An aspartate closes one edge strand of the binding site on YoeB, a bacterial endoribonuclease and the toxin half of a toxin-antitoxin pair. The strand residues before it are all greasy, so a binder lying alongside meets hydrophobic side chains first and a negative charge at the end. Every structure and every binding outcome described here was computed, not measured.

Target, endoribonuclease YoeB: MAVLFPPRDDPARLIVLDEQVLADLTYWIRTEPRTAMRIVQLIEHASRDPLQGIGKPEPLKHRGADYWSRRITQEHRLVYLVRSDRVVFIQARYHY

Starting binder, a 68-residue minibinder: MERERERERYLYIVSGDEIRELRDLIYRLVEDDDEDDNEDAVAEVMKIVFFFLFRRIKGKFVEFFLRR

A model of the two together, with the target as the first chain:
Amino acid sequence: MAVLFPPRDDPARLIVLDEQVLADLTYWIRTEPRTAMRIVQLIEHASRDPLQGIGKPEPLKHRGADYWSRRITQEHRLVYLVRSDRVVFIQARYHY
Amino acid sequence: MERERERERYLYIVSGDEIRELRDLIYRLVEDDDEDDNEDAVAEVMKIVFFFLFRRIKGKFVEFFLRR
């Protein structure tokens, strides 16, 4: 009986947060906690399944290979880099 | 903005459990935004965020994955 409810994921990728993401989260926690919650939900989902899921994940082709974004709001994006061993979250405010 | 080859950045490795803990704390903050002691809830959440900063080994990662 294979693994079903622990996610079928391989060993989880490392979750890496750039200092900019912590600054952005601090901003949102203090100003719009609902947005902070969405960001953390997006981080959780993207760390498990970086290429699909909530927030309309899209590659950022102009930024380089393996850069992705998910929508926080119309004005804000979560930007992250997908590697085989980690997902690096780069920013969670504004869109680029 | 120009050639920031040598700029150090702090990167923080966190566990999935820590992300879920943060999510749950923020969820309580969002659910209780009508309470008068909202500042205490924000302070509790901020303590967790600062705990991530304190736990991390202050290392520099070369900014290789931001380049070009």

The aspartate is the target's D18, and the strand leading to it runs L14, I15, V16, L17. In the starting model, the binder's first strand paired with it through backbone hydrogen bonds from Y10, Y12 and V14 to the target's E19, L17 and I15. The binder's R9 formed a salt bridge with D18. Its first helix lay across a target surface made of I29, P33, A36, M37, V40 and E44, and its second helix added contacts to the target's L22, T26 and I29.

Each round changed two or three binder residues in the template, the best design so far. Changes were carried forward only when the new design was predicted to bind better.

## Round 1: I19E/L66V

I19→E changed the first helix and L66→V a loop near the binder's end. The pair was predicted to bind far worse, so the template stayed. I19 had packed against the target's I15, I43 and E44, while L66 only grazed the target's Y67. The model could not place the new design reliably, leaving no new contacts to compare. A likely reason is that the new glutamate brought a negative charge to a greasy patch that already held the target's E44.

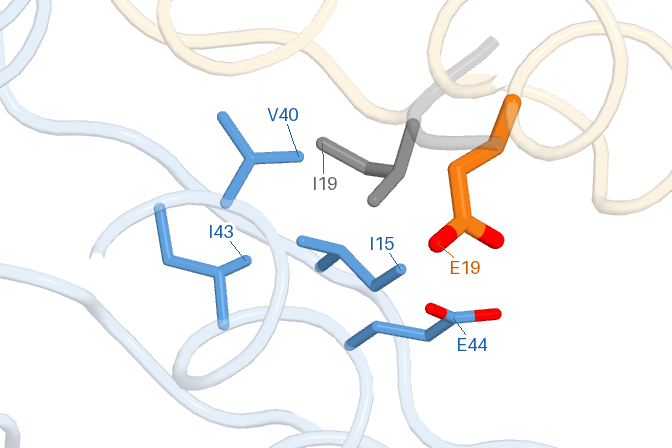
The I19→E change near target residues I15, V40, I43 and E44, with the variant laid onto the earlier design's pose; the old side chain is gray, the new one orange and the target blue. Here and below, any dashes link polar atoms that lie close in one sampled model; the description keeps to bonds found in a majority of the models.

## Round 2: V14I/G16P/V30I

Here V14→I altered the first strand, G16→P the start of the first helix, and V30→I that helix's far end. Predicted binding was about the same, and the template was kept. I14 held the same backbone pairing with the target's I15 and the same packing on I15 and L17. P16 settled against I15, and I30 reached the target's M37 while keeping P33 and R34. Valine and isoleucine are both greasy and close in size, which probably explains part of the small effect.

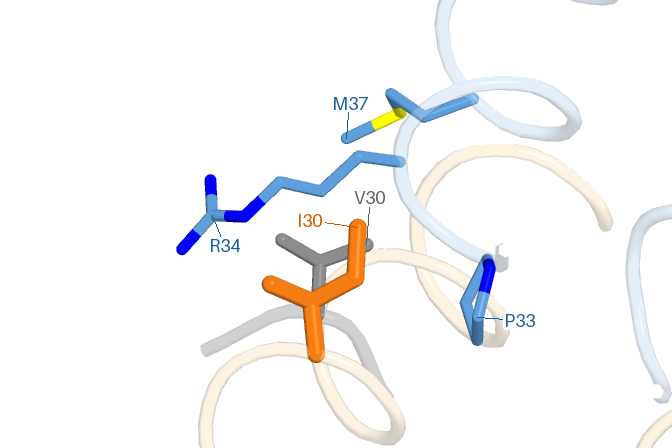
The V30→I change beside target residues P33, R34 and M37.

## Round 3: V14L/R23M/Y27W

V14→L sat in the strand, with R23→M and Y27→W on the first helix. Together they were predicted to impair binding, and none was carried forward. L14 kept its backbone bonds but no longer packed on the target's I15. R23 had formed a salt bridge with the target's E44; M23 packed on M37, V40, Q41 and E44 instead, and the binder's R20 picked up a salt bridge with E44. W27 still met M37. Methionine's lack of charge beside E44 may have mattered, though the three changes can't be separated.

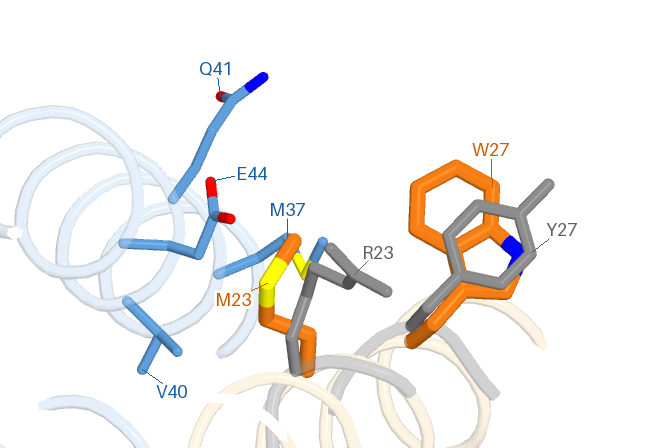
The R23→M and Y27→W changes beside target residues M37, V40, Q41 and E44.

## Round 4: R20H/L22H

Two first-helix residues became histidine: R20→H and L22→H. The design was predicted to bind far worse, and the template was unchanged. R20 had made no lasting contact with the target, whereas the binder's L22 packed on the target's V40. The new binder had no dependable placement in the model. One inference is that a polar ring suited the greasy spot at V40 poorly, but the pair was tested only together.

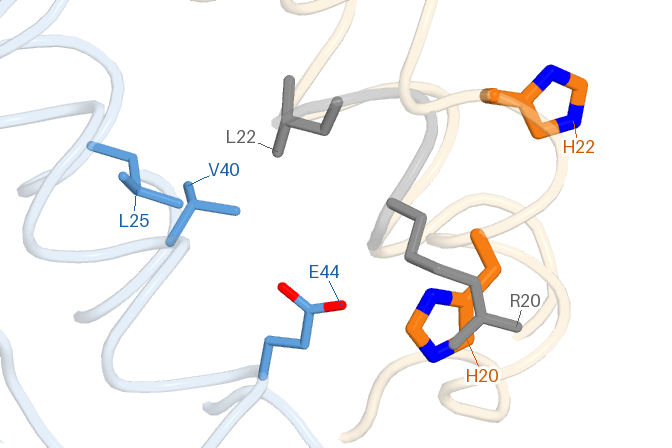
The R20→H and L22→H changes near target residues L25, V40 and E44, with the variant laid onto the earlier design's pose.

## Round 5: I26V/R68H

I26→V trimmed a side chain in the middle of the first helix, and R68→H changed the last residue. Predicted binding was about the same, so neither was adopted. V26 still packed on the target's A36 and M37 but lost I29, while the binder's V42 gained contacts with the target's I29 and R30. R68 had only grazed the target's R63, and H68 made no lasting contact. Valine is smaller but just as greasy in character, which may be why the swap was tolerated.

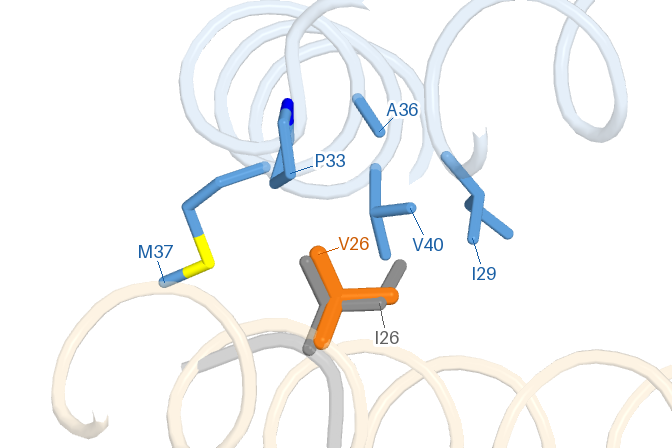
The I26→V change among target residues I29, P33, A36, M37 and V40.

## Round 6: Y10K/V14I/E63L

Y10→K and V14→I fell in the first strand, E63→L in the second. The combination was predicted to bind about as well as the template, which remained in place. K10 kept the paired backbone bonds with the target's E19 and packed on it, but the extra hydrogen bond made by Y10's backbone to E19 was gone. I14 again matched valine's contacts. Residue 63 touched nothing lasting before or after. A positive lysine beside a negative glutamate is a reasonable match, which may have offset the loss.

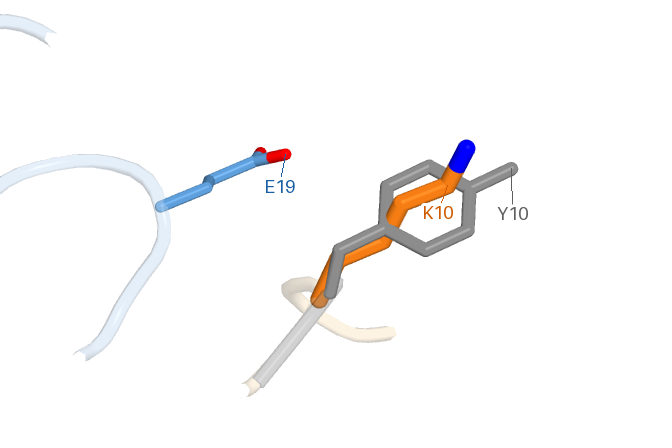
The Y10→K change beside target residue E19.

## Round 7: L11V/F64Y

L11→V shortened a first-strand side chain, and F64→Y added a hydroxyl in the loop after the second strand. The result was predicted to be about level with the template, and neither change was kept. V11 held on to the target's V16 but gave up D18. F64's slight contact with the target's R83 disappeared. Since D18 is charged, losing a greasy contact there probably cost little.

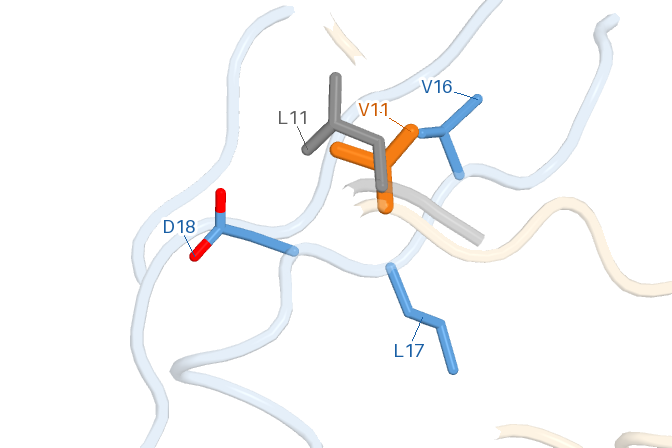
The L11→V change near target residues V16, L17 and D18.

## Round 8: Y12Q/I26N

Y12→Q replaced an aromatic residue in the first strand, and I26→N put an amide in the middle of the first helix. Predicted binding was far worse, and the template held. Y12 had paired with the backbone of the target's L17 and packed on the target's E19 and L22; I26 had packed on I29, A36 and M37. The model gave no trustworthy pose for the new pair. N26 would place a polar group against a greasy patch, a plausible source of the loss, although Q12 can't be excluded.

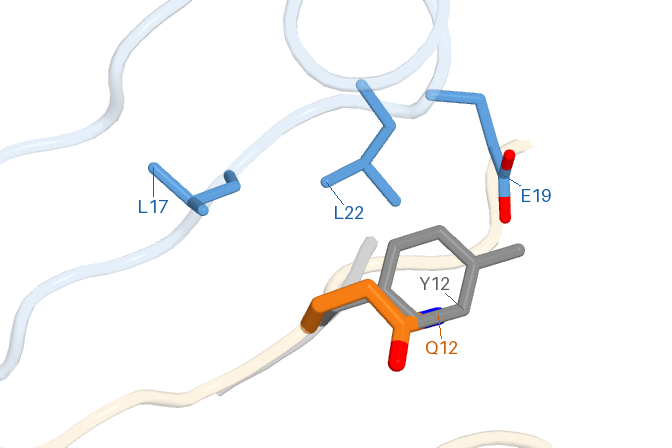
The Y12→Q change near target residues L17, E19 and L22.

## Round 9: R9K/L22K/F61R

R9→K opened the first strand, L22→K lay on the first helix, and F61→R on the second strand. The three were predicted to impair binding by a large margin, and the template carried on. R9 had its salt bridge with the target's D18, the binder's L22 its packing on V40, and F61 no lasting contact. The new design could not be placed with confidence. R9→K kept the positive charge, so a charged residue facing V40 is the more likely problem, but the round doesn't prove it.

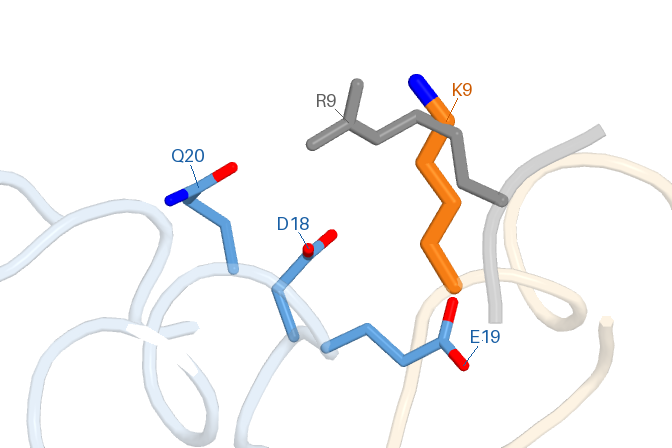
The R9→K change near target residues D18, E19 and Q20.

## Round 10: L11I/D33G/F61Y

L11→I was in the first strand, D33→G in the loop after the first helix, and F61→Y in the second strand. This design was predicted to bind better and became the new template, with all three changes carried forward. I11 kept the target's V16 but not D18, and G33 gave up a salt bridge with the target's R34. Y61 formed a hydrogen bond to D18 and packed on D18, V88 and I90, where F61 had made no lasting contact. Tyrosine offers both a polar hydroxyl and a greasy ring, which fits this mixed spot, though the gain belongs to the trio.

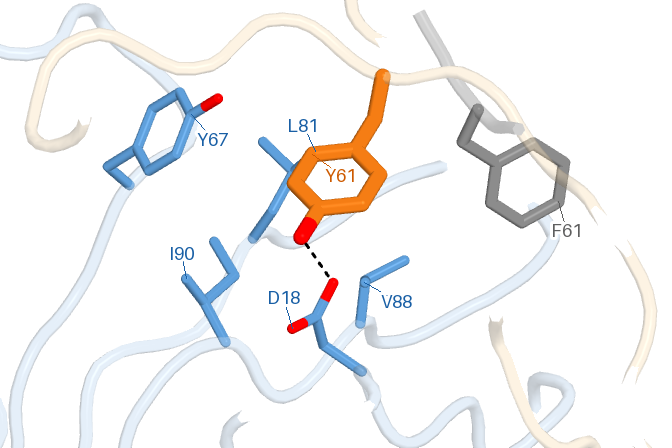
The F61→Y change among target residues D18, Y67, L81, V88 and I90, with the old binder laid onto the new pose.

## Round 11: Y10K/L29Y/F64K

Y10→K returned in the first strand, alongside L29→Y on the first helix and F64→K in the late loop. The set was predicted to bind worse than the new template, and was dropped. K10 kept its backbone pairing and packing with the target's E19, and Y29 still met the target's P33. K64 lost F64's contact with the target's R63. Elsewhere, Y61 lost its hydrogen bond to D18 and its packing on I90. Losing that polar contact at D18 may have hurt, but which change caused it is unclear.

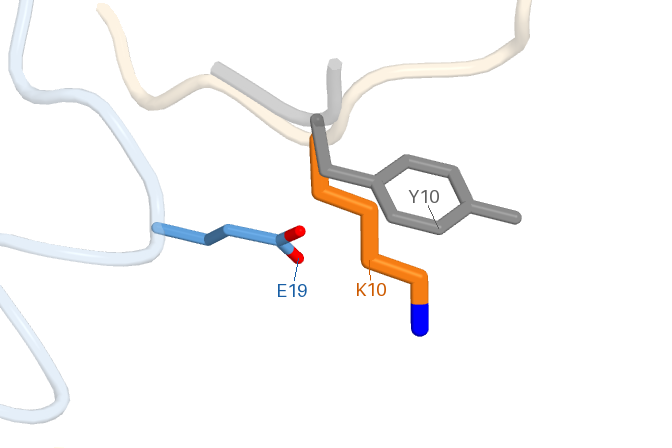
The Y10→K change beside target residue E19.

## Round 12: I19K/I26L/F52W

I19→K and I26→L altered the first helix, F52→W the second. Predicted binding was far worse, and the template was retained. In the template, I19 packed on the target's I43 and E44, I26 on I29, A36 and M37, and F52 on the target's L17 and L22. No reliable pose emerged for the variant. K19 could in principle have answered E44's charge, yet a charged chain is a poor match for I43, a possible reason for the drop.

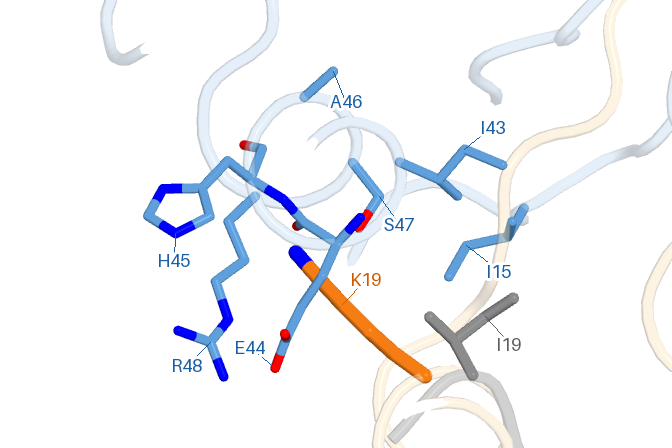
The I19→K change near target residues I15, I43, E44, H45, A46, S47 and R48, with the variant laid onto the earlier design's pose.

## Round 13: R20H/L29I/F52Q

R20→H and L29→I lay on the first helix, F52→Q on the second. Binding was predicted to be worse, and nothing carried forward. H20 replaced a salt bridge to the target's E44 with a hydrogen bond, and the binder's I29 still packed on P33. Q52 lost F52's contacts with the target's L17 and L22. The whole binder also shifted, and Y61 came away from I90. Swapping a greasy ring for a polar amide at 52 probably contributed.

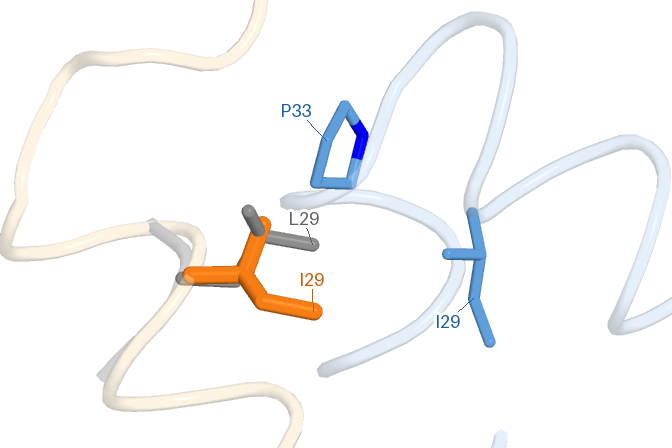
The L29→I change near target residues I29 and P33.

## Round 14: Y27D/F64K/F65V

Y27→D sat on the first helix, with F64→K and F65→V in the late loop. Predicted binding was about the same, leaving the template as it was. D27 still packed on the target's M37. K64 gained a side-chain hydrogen bond to the backbone of the target's K61 and paired backbone to backbone with the target's R63, while F65's slight touch on R63 vanished. The new polar bonds at 64 may have balanced the lost aromatic rings.

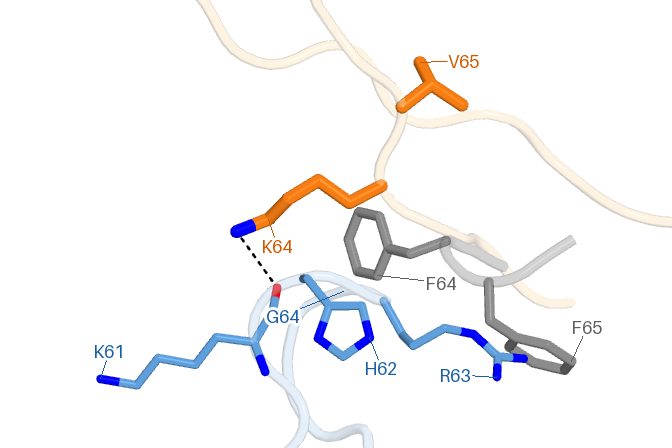
The F64→K and F65→V changes near target residues K61, H62, R63 and G64, with the old binder laid onto the new pose.

## Round 15: I13L/L29F

I13→L changed the first strand and L29→F the first helix. The pair was predicted to bind far worse, so the template stood. The contacts hardly account for so large a drop: L13 still grazed the target's I15 and V16, and F29 still packed on P33. F52 did lose the target's L22. Both changes swapped one greasy residue for another, so a misfit in size or shape is possible, but nothing in the modelled contacts confirms it.

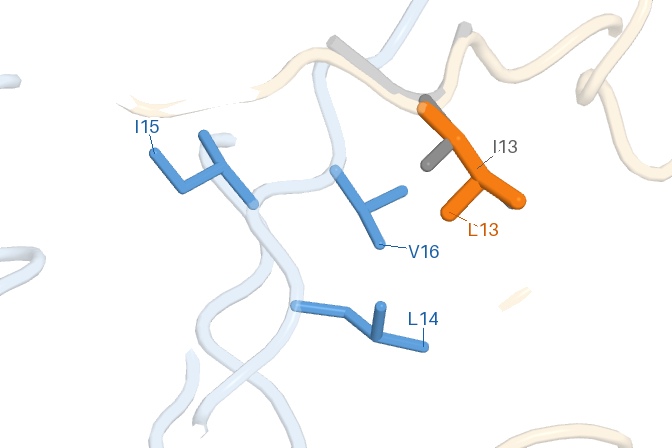
The I13→L change near target residues L14, I15 and V16.

## Round 16: I13T/F64E

I13→T made a strand position more polar, and F64→E put a negative charge in the late loop. The design was predicted to impair binding, and the template was kept. T13 grazed the target's L14 and I15, much as I13 had. E64 lost the packing on the target's R63 and made no lasting contact in its place. The pose shifted and Y61 again left I90. Losing greasy surface may have hurt, but neither change was isolated.

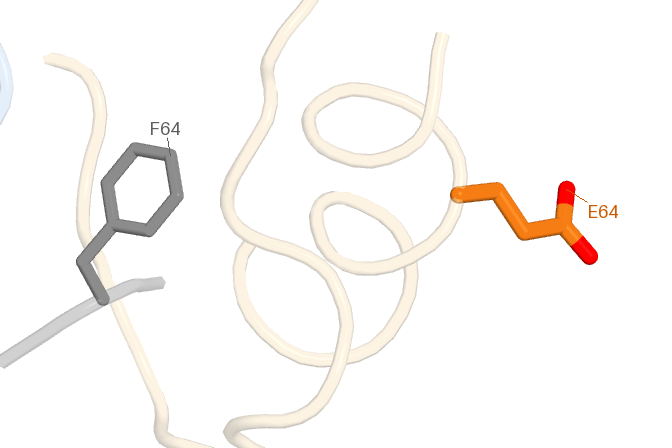
The F64→E change, with the old binder laid onto the new pose and no target residue close enough to be drawn.

## Round 17: Y12W/V14S/L22F

Y12→W and V14→S fell in the first strand, L22→F on the first helix. Together they were predicted to bind far worse, and the template continued. Y12 had packed on the target's L17, D18, E19 and L22, V14 on I15 and L17, and the binder's L22 on V40. The model found no reliable arrangement for the replacements. S14 offered little greasy surface to I15 and L17, one possible reason; the bulkier W12 and F22 could equally have been at fault.

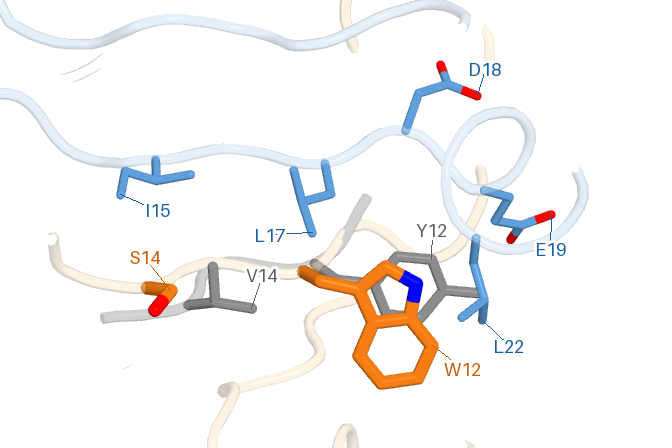
The Y12→W and V14→S changes near target residues I15, L17, D18, E19 and L22.

## Round 18: I19K/Y27H/V30I

All three changes were on the first helix: I19→K, Y27→H and V30→I. Predicted binding was far worse, and none was adopted. I19 had packed on the target's I43 and E44, Y27 on M37, and V30 on P33 and R34. Again, no pose could be trusted. V30→I had been harmless in other company, so the charge at 19 or the histidine at 27 is the likelier culprit.

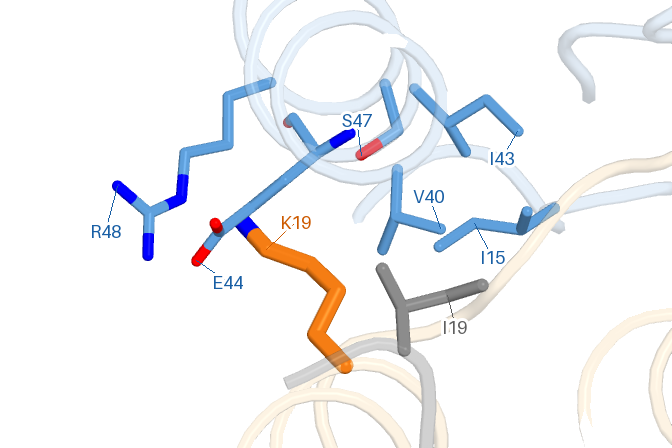
The I19→K change near target residues I15, V40, I43, E44, S47 and R48, with the variant laid onto the earlier design's pose.

## Round 19: Y12S/F65G

Y12→S cut a large strand side chain down to a small one, and F65→G removed a ring from the late loop. The design was predicted to bind better, and both changes entered the template. S12 kept its backbone pairing with the target's L17 but lost Y12's packing on L17, D18, E19 and L22. G65 gave up a slight touch on the target's R63, while neighboring F64 gained backbone pairing with R63. That pairing may have helped, but the contacts don't fully explain the gain or divide it between the two.

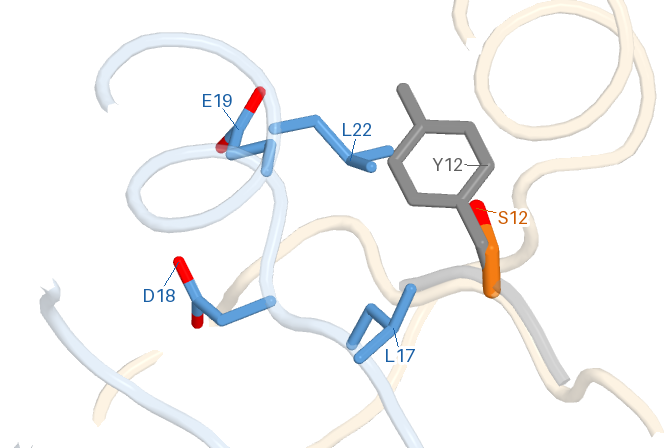
The Y12→S change near target residues L17, D18, E19 and L22.

## The final design

The round 19 design was the overall best, and was predicted to bind far better than the starting binder. It carried L11→I, Y12→S, D33→G, F61→Y and F65→G.

Final binder: MERERERERYISIVSGDEIRELRDLIYRLVEDGDEDDNEDAVAEVMKIVFFFLFRRIKGKYVEFGLRR

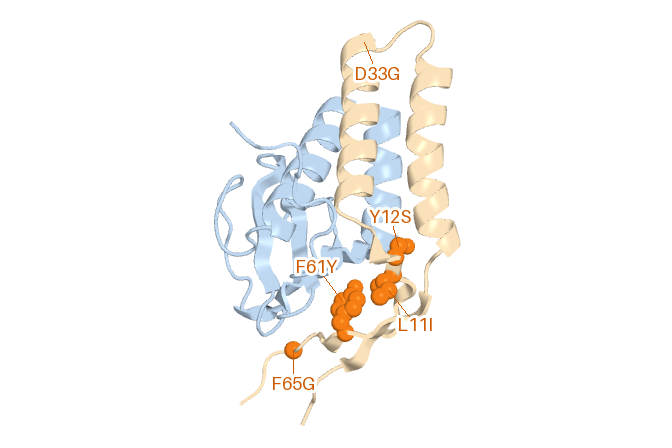
The whole final complex, with the target in pale blue, the binder in pale orange and the side chains that differ from the start as orange spheres.

## What this target wants from a binder

The predictions favor a strand that pairs with the target's I15, L17 and E19 through its backbone. Position 14 wants a compact greasy side chain: valine and isoleucine looked interchangeable, while leucine and serine appeared only in weaker combinations. Position 12 can be small, provided the backbone pairing survives.

At the charged end, R9 suits the target's D18 and E19, and Y61 adds a hydrogen bond to D18 with packing on L81, V88 and I90. R23 can answer E44 from the helix.

The first helix seems to need greasy residues at 19, 22 and 26, facing the target's I15, V40, and the I29, A36 and M37 patch. Charge at 19, or histidine, lysine or phenylalanine at 22, came only with large predicted losses, always in combination. At 26, valine was tolerated, but asparagine and even leucine appeared in much weaker sets. The binder's L29 and F52 are also best left alone, since every set that changed them was predicted to bind worse.

The loop at 64 and 65 is more forgiving, although glutamate at 64 is a doubtful choice. The broad lesson the predictions favor is to match grease with grease along the helix, save polar groups for D18, E19 and E44, and let the strand's backbone do its share.